User: The target is a Bacteroidota PIN domain nuclease from a toxin-antitoxin system.

Target sequence: MNLLLDTHIIIWFITNDDKLSKKIKDLIEDSKNKCFVSIASYWELSIKYTLGRLNLNSTIEEIFSIIEKSGFDILPITLNHIIQLSKLEHSHNDPFDRLMISQSIIEKLYMVSNDNYFPAYKIQLINK

Starting nanobody, numbered sequentially: QVQLVESGGGSVQAGGSLRLSCAASGYKLSDYSTAWFRQAPGKGDERVAVIYSSRGSTNYADSVKGRFTISQDNAKNTVYLQMNSLKPEDTALYYCASIRLGEGDQIYLNWGQGTQVTVSS

Model: All structures and binding outcomes here are predictions, with no measurements behind them.

User: Would Gly104→Leu in the binder count as affinity maturation?

Model: No, it erodes predicted affinity. Gly104 in CDR3 only grazes target Asn55, and with leucine the binder has no reliable modelled placement. The loop may need glycine's flexibility or small size.

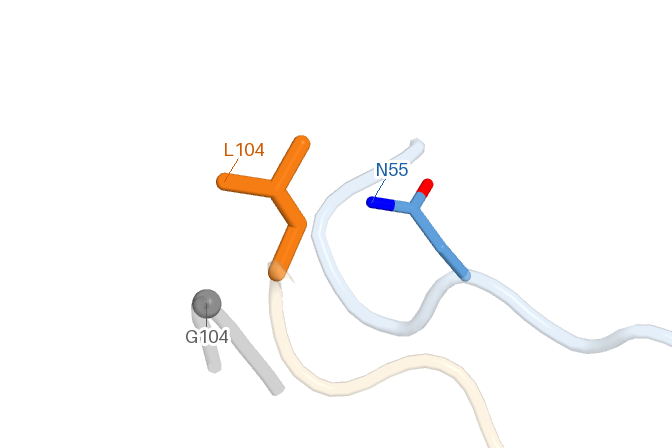
Gly104→Leu beside target Asn55, with old side chains gray, new ones orange and target residues blue. Only one of the repeated predictions is pictured each time, with dashes for its possible hydrogen bonds; the discussion ignores those that don't recur across predictions.

User: Describe the change in predicted affinity from Arg100→Asn + Gly104→Val.

Model: It falls sharply. These CDR3 residues only brush target Thr15 and Asn55, respectively, yet replacing both leaves the docking uncertain. Branched valine may strain the loop, but either substitution could be responsible.

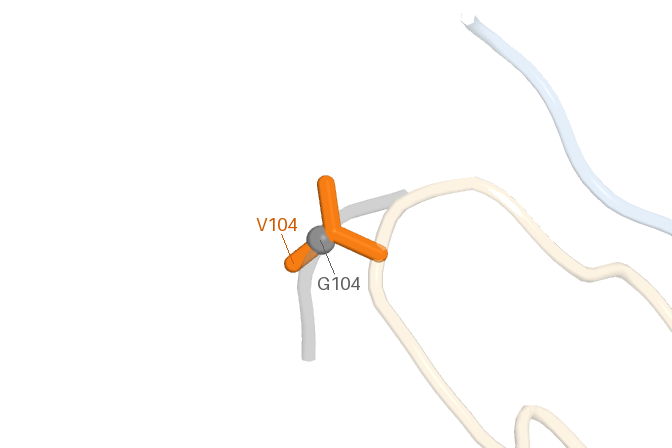
Gly104→Val, with the variant overlaid on the earlier pose and no target residue close enough to draw.

User: Does Arg100→His alone make the binder less effective?

Model: Yes, far less effective in the prediction, with no dependable binding arrangement. Arginine's faint contact with target Thr15 doesn't explain this; it may instead support CDR3's shape.

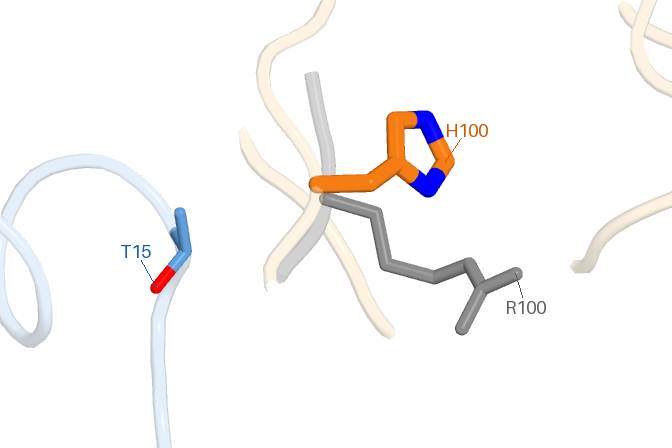
Arg100→His near target Thr15.

User: Say whether Tyr52→Phe + Ser54→Tyr raises binding.

Model: It doesn't; predicted binding drops steeply. In CDR2, Tyr52 rests against target Asn16 and Lys25, while Ser54 hydrogen-bonds to that asparagine. The variant finds no convincing fit. Lost polar interactions or added bulk could be the cause, and the substitutions can't be judged separately.

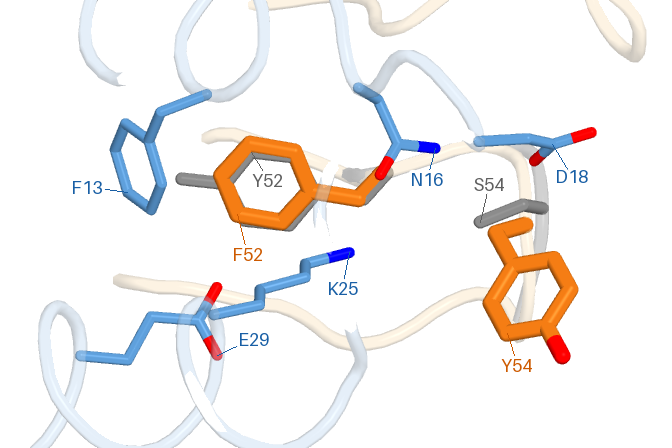
Tyr52→Phe + Ser54→Tyr overlaid on the earlier pose, with target Phe13, Asn16, Asp18, Lys25 and Glu29.

User: What would you anticipate from Ser57→Gly?

Model: Essentially no change in predicted binding, so the starting sequence remains the working design. This CDR2 serine hydrogen-bonds to target Lys25, whereas glycine makes no lasting contact. That bond apparently contributes little.

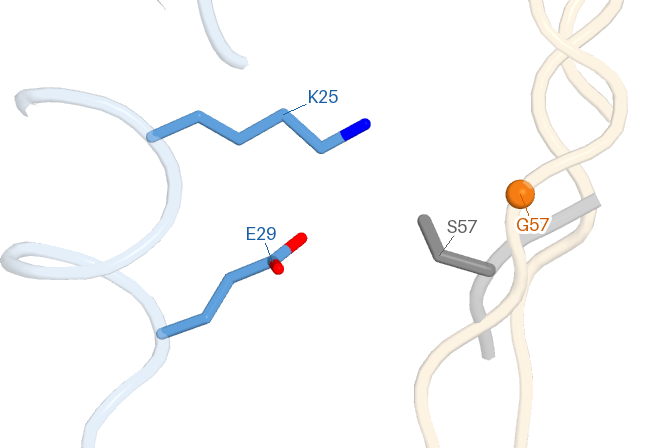
Ser57→Gly near target Lys25 and Glu29.

User: Leu109→Ala: good idea or bad for binding?

Model: Bad; predicted binding plunges. Leu109 in CDR3 lies against target Glu62 and Ile63, and its backbone hydrogen-bonds to target Asn57. Alanine leaves the complex poorly defined, probably because a methyl group covers too little of that helix.

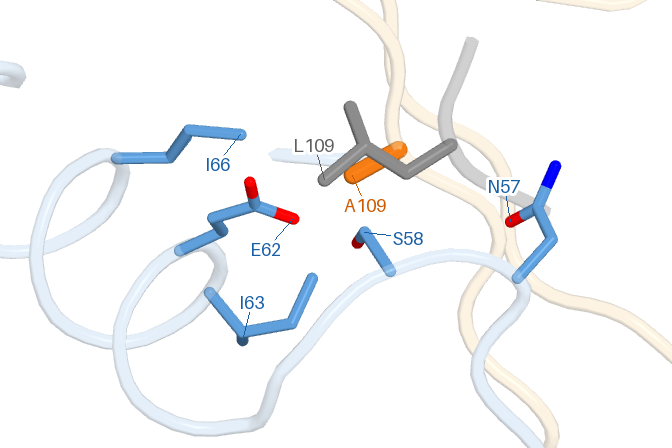
Leu109→Ala with target Asn57, Ser58, Glu62, Ile63 and Ile66.

User: Would Tyr108→Asp mature affinity?

Model: Yes, predicted affinity improves, and this becomes the working design. The CDR3 tyrosine hardly reaches target Asn57, while aspartate settles against it. A compact polar residue may suit that loop better. The gain comes despite binder Arg55 approaching the similarly charged target Lys25.

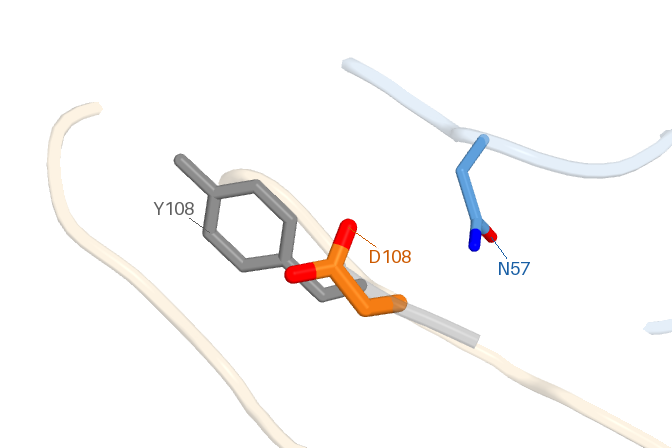
Tyr108→Asp beside target Asn57.

User: How does predicted affinity respond to Ile99→Leu?

Model: It falls. Ile99 in CDR3 nestles against target Ile14, Thr15 and Ile66, but the leucine variant can't be placed with confidence. The two residues are the same size, so isoleucine's branching near the backbone probably matters.

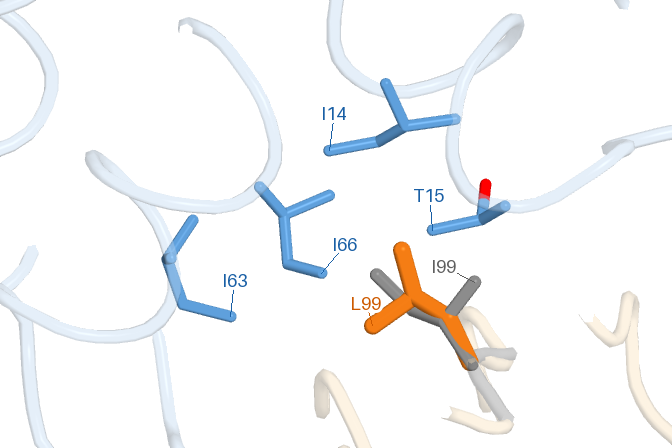
Ile99→Leu with target Ile14, Thr15, Ile63 and Ile66.

User: Is the binder less effective with Ile107→Ala?

Model: Yes, it is predicted to be much less effective. Ile107 in CDR3 sits among target Ile11, Leu54, Leu56 and Ile63, with backbone hydrogen bonds to target Asn55 and Asn57. Alanine yields no trustworthy docking, presumably because it leaves that hydrophobic cluster unfilled.

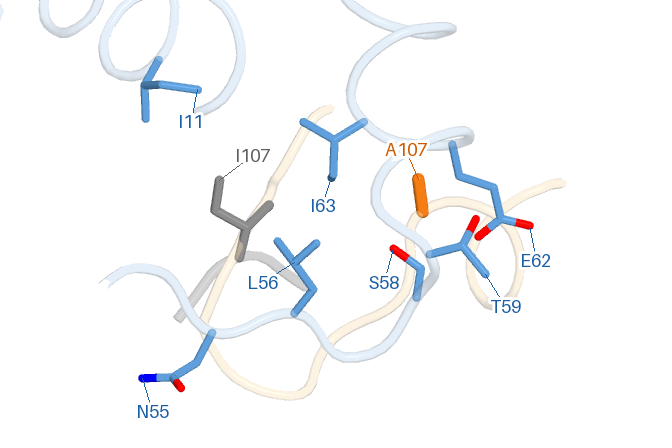
Ile107→Ala overlaid on the earlier pose, with target residues including Ile11, Asn55, Leu56 and Ile63.

User: Does Ser33→Val + Ser57→Asp raise binding?

Model: It does, by a large predicted margin, and both join the working design. In CDR1, valine sits snugly against target Thr15 and Asn16, which serine only skims. In CDR2, aspartate turns the hydrogen bond to target Lys25 into a salt bridge. Binder Arg47 also pairs with target Glu29. Closer packing and charge matching may both help, but neither substitution is tested alone.

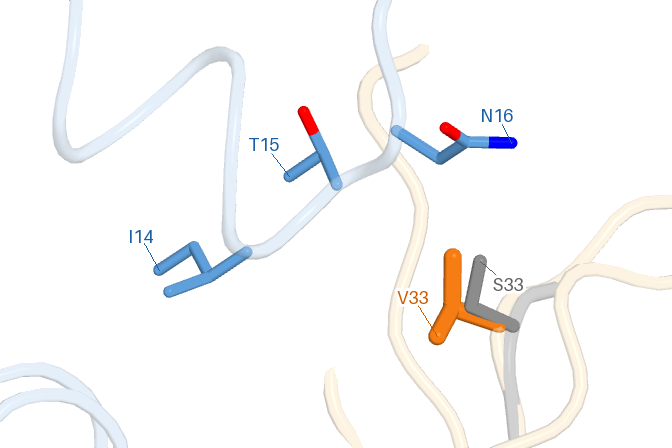
Ser33→Val with target Ile14, Thr15 and Asn16.

User: What outcome would you expect from Asp105→Trp?

Model: A predicted improvement, which is carried forward. This CDR3 aspartate only flanks target Arg53, Leu54 and Asn55. Tryptophan presses against target His8, Ile11 and Leu54 and makes a backbone hydrogen bond with Asn55. Covering that largely hydrophobic patch seems to outweigh losing binder Arg47's salt bridge. Binder Arg55's unfavorable approach to target Lys25 also disappears.

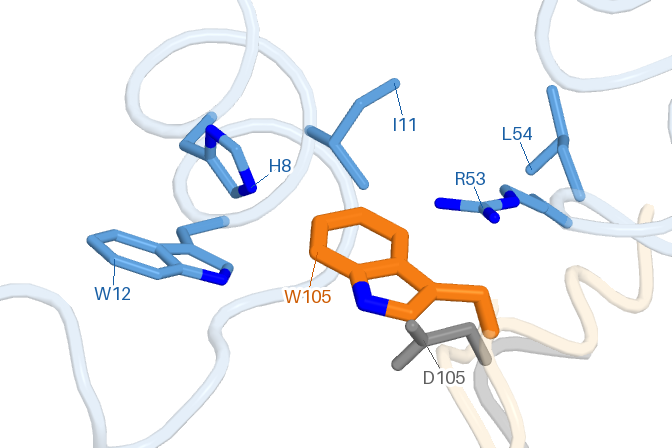
Asp105→Trp with target His8, Ile11, Trp12, Arg53 and Leu54.

User: Good or bad for binding: Val33→Ile?

Model: Bad; computed binding drops heavily. Both residues touch target Thr15 and Asn16, so the contacts don't explain it. There may simply be no room in CDR1 for the extra carbon.

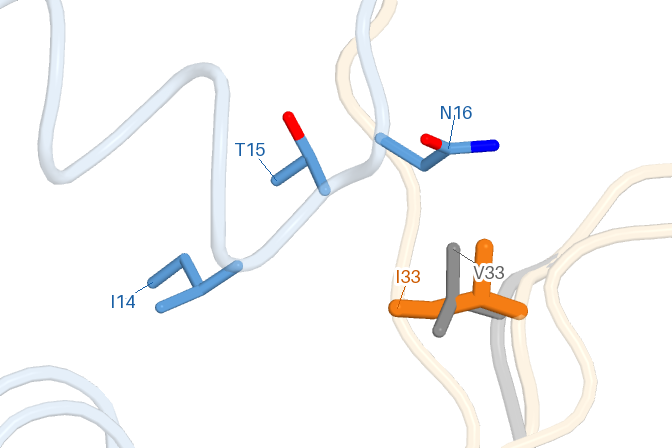
Val33→Ile with target Ile14, Thr15 and Asn16.

User: Is Gln106→Leu an affinity-maturing change?

Model: No, it severely erodes predicted affinity. At this CDR3 position, leucine keeps glutamine's contact with target Asn55 and adds target Leu56. Binder Asp108 gains a hydrogen bond to target Asn57, but binder Arg55 again nears target Lys25. The contacts don't clearly account for so large a loss; the site may prefer a polar side chain.

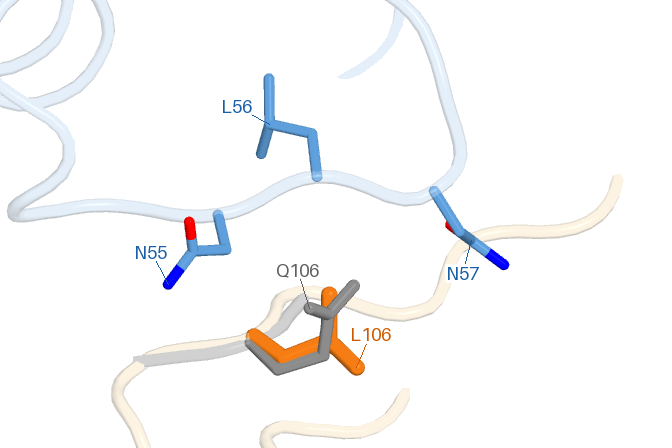
Gln106→Leu with target Asn55, Leu56 and Asn57.

User: Describe the predicted effect of Leu109→Ala on the present working design.

Model: Predicted affinity again falls sharply. This time the backbone hydrogen bond to target Asn57 visibly survives, while contacts with target Glu62, Ile63 and Ile66 vanish. That points to leucine's side chain as the important part.

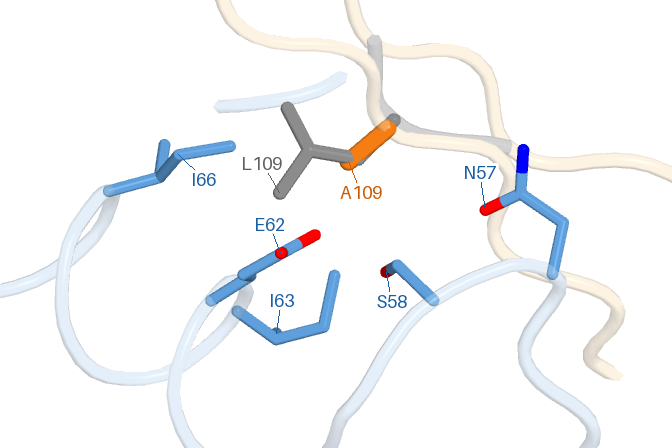
Leu109→Ala beside target Asn57, Ser58, Glu62, Ile63 and Ile66.

User: Does Leu101→Val make the binder less effective?

Model: Yes, far less, according to the prediction. Leu101 in CDR3 spans target Ile11, Thr15 and Asp17, whereas valine reaches only Thr15. Binder Gly104 also loses its backbone hydrogen bond to target Asn55, suggesting that leucine's length helps seat the loop.

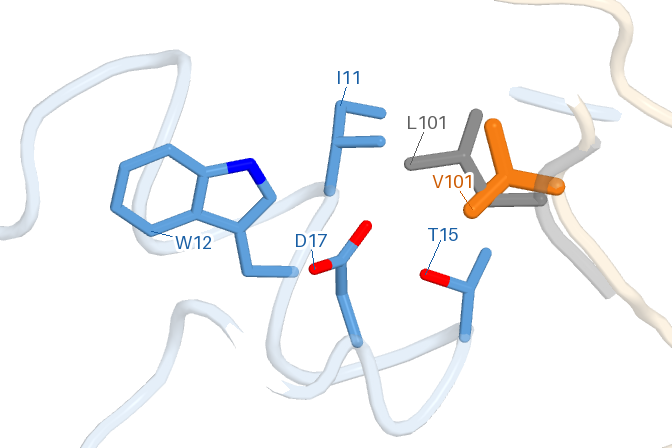
Leu101→Val with target Ile11, Trp12, Thr15 and Asp17.

User: Say whether Tyr52→Asp raises binding.

Model: It does in the prediction, and the working design takes it up. Tyrosine contacts target Asn16, Lys25 and Glu29, hydrogen-bonding to the last; aspartate instead hydrogen-bonds to Asn16. Binder Arg47 now meets target Phe13, and binder Arg55 reaches target Asp18 and bonds to Asn16's backbone. Removing the ring may let CDR2 and its neighbors settle closer.

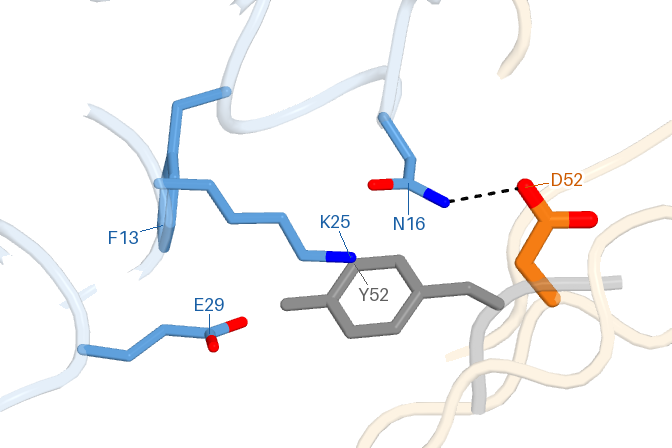
Tyr52→Asp with target Phe13, Asn16, Lys25 and Glu29.

User: What would you anticipate from Leu109→Ile?

Model: A decline in predicted binding. Isoleucine keeps leucine's contacts, and binder Trp111 gains a hydrogen bond to target Glu62. However, binder Phe37 loses touch with target Ile66, and binder Asn110 loses its hydrogen bond to target Asn57. The different branching probably shifts these neighbors.

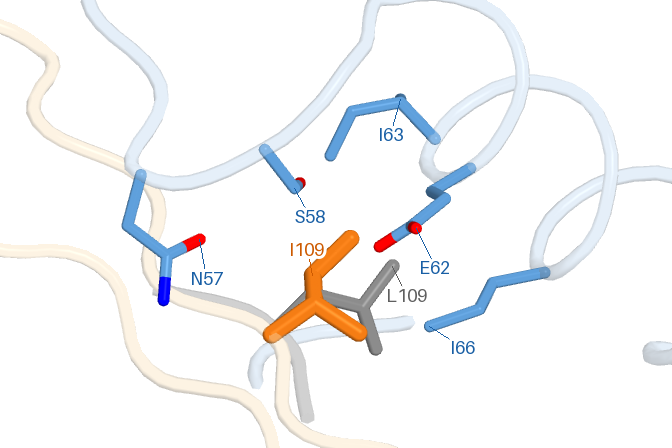
Leu109→Ile with target Asn57, Ser58, Glu62, Ile63 and Ile66.

User: Asp57→Glu + Asp108→Asn: good idea or bad?

Model: Neither, really. Predicted binding holds steady, and the working design stays as it is. Glutamate preserves aspartate's salt bridge to target Lys25 and hydrogen bond to target Asn16, while binder Asn108 still leans on target Asn57. Both changes appear tolerated, though opposing effects could cancel.

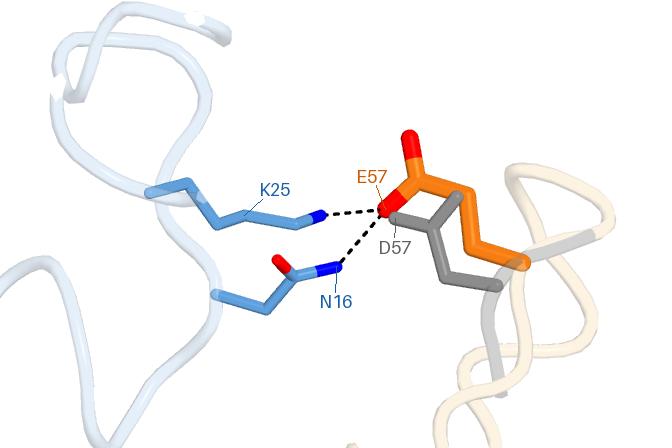
Asp57→Glu with target Asn16 and Lys25.

User: Which design comes out best overall?

Model: The one carrying Ser33→Val + Tyr52→Asp + Ser57→Asp + Asp105→Trp + Tyr108→Asp. It is predicted to bind far better than the start, with a confidently modelled interface.

Its sequence: QVQLVESGGGSVQAGGSLRLSCAASGYKLSDYVTAWFRQAPGKGDERVAVIDSSRGDTNYADSVKGRFTISQDNAKNTVYLQMNSLKPEDTALYYCASIRLGEGWQIDLNWGQGTQVTVSS

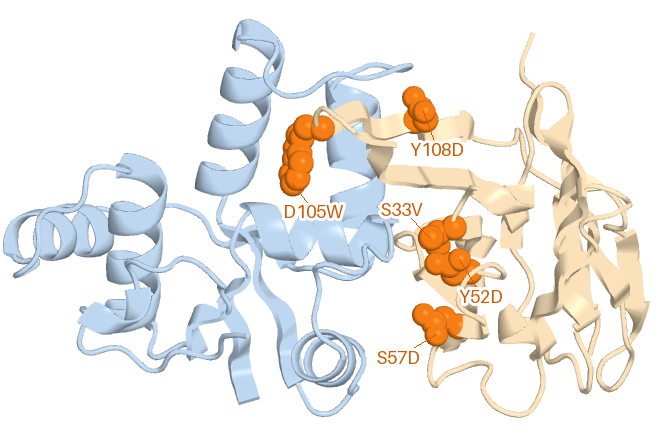
The final complex, with the target pale blue, the binder pale orange and side chains that differ from the start as orange spheres.

User: What does this target want from a binder?

Model: The predictions favor a closely fitted hydrophobic CDR3. Binder Ile99, Leu101, Trp105, Ile107 and Leu109 cover the surface around target Ile11, Ile14, Thr15, Leu54, Ile63 and Ile66, while the loop's backbone hydrogen-bonds to target Asn55 and Asn57. Binder framework residues Phe37 and Trp111 extend that contact to target Lys69.

Around target Asn16 and Lys25, the predictions favor polar partners in the binder: a short hydrogen-bond acceptor at 52 and an acidic residue at 57, with valine nearby at 33. Binder position 108 does well with a compact polar side chain.

They disfavor shrinking binder residues 101, 107 or 109, swapping leucine and isoleucine at 99 or 109, and enlarging Val33. Binder Arg100, Gly104 and Gln106 also look best left alone, since even lightly contacting residues can matter to predicted binding.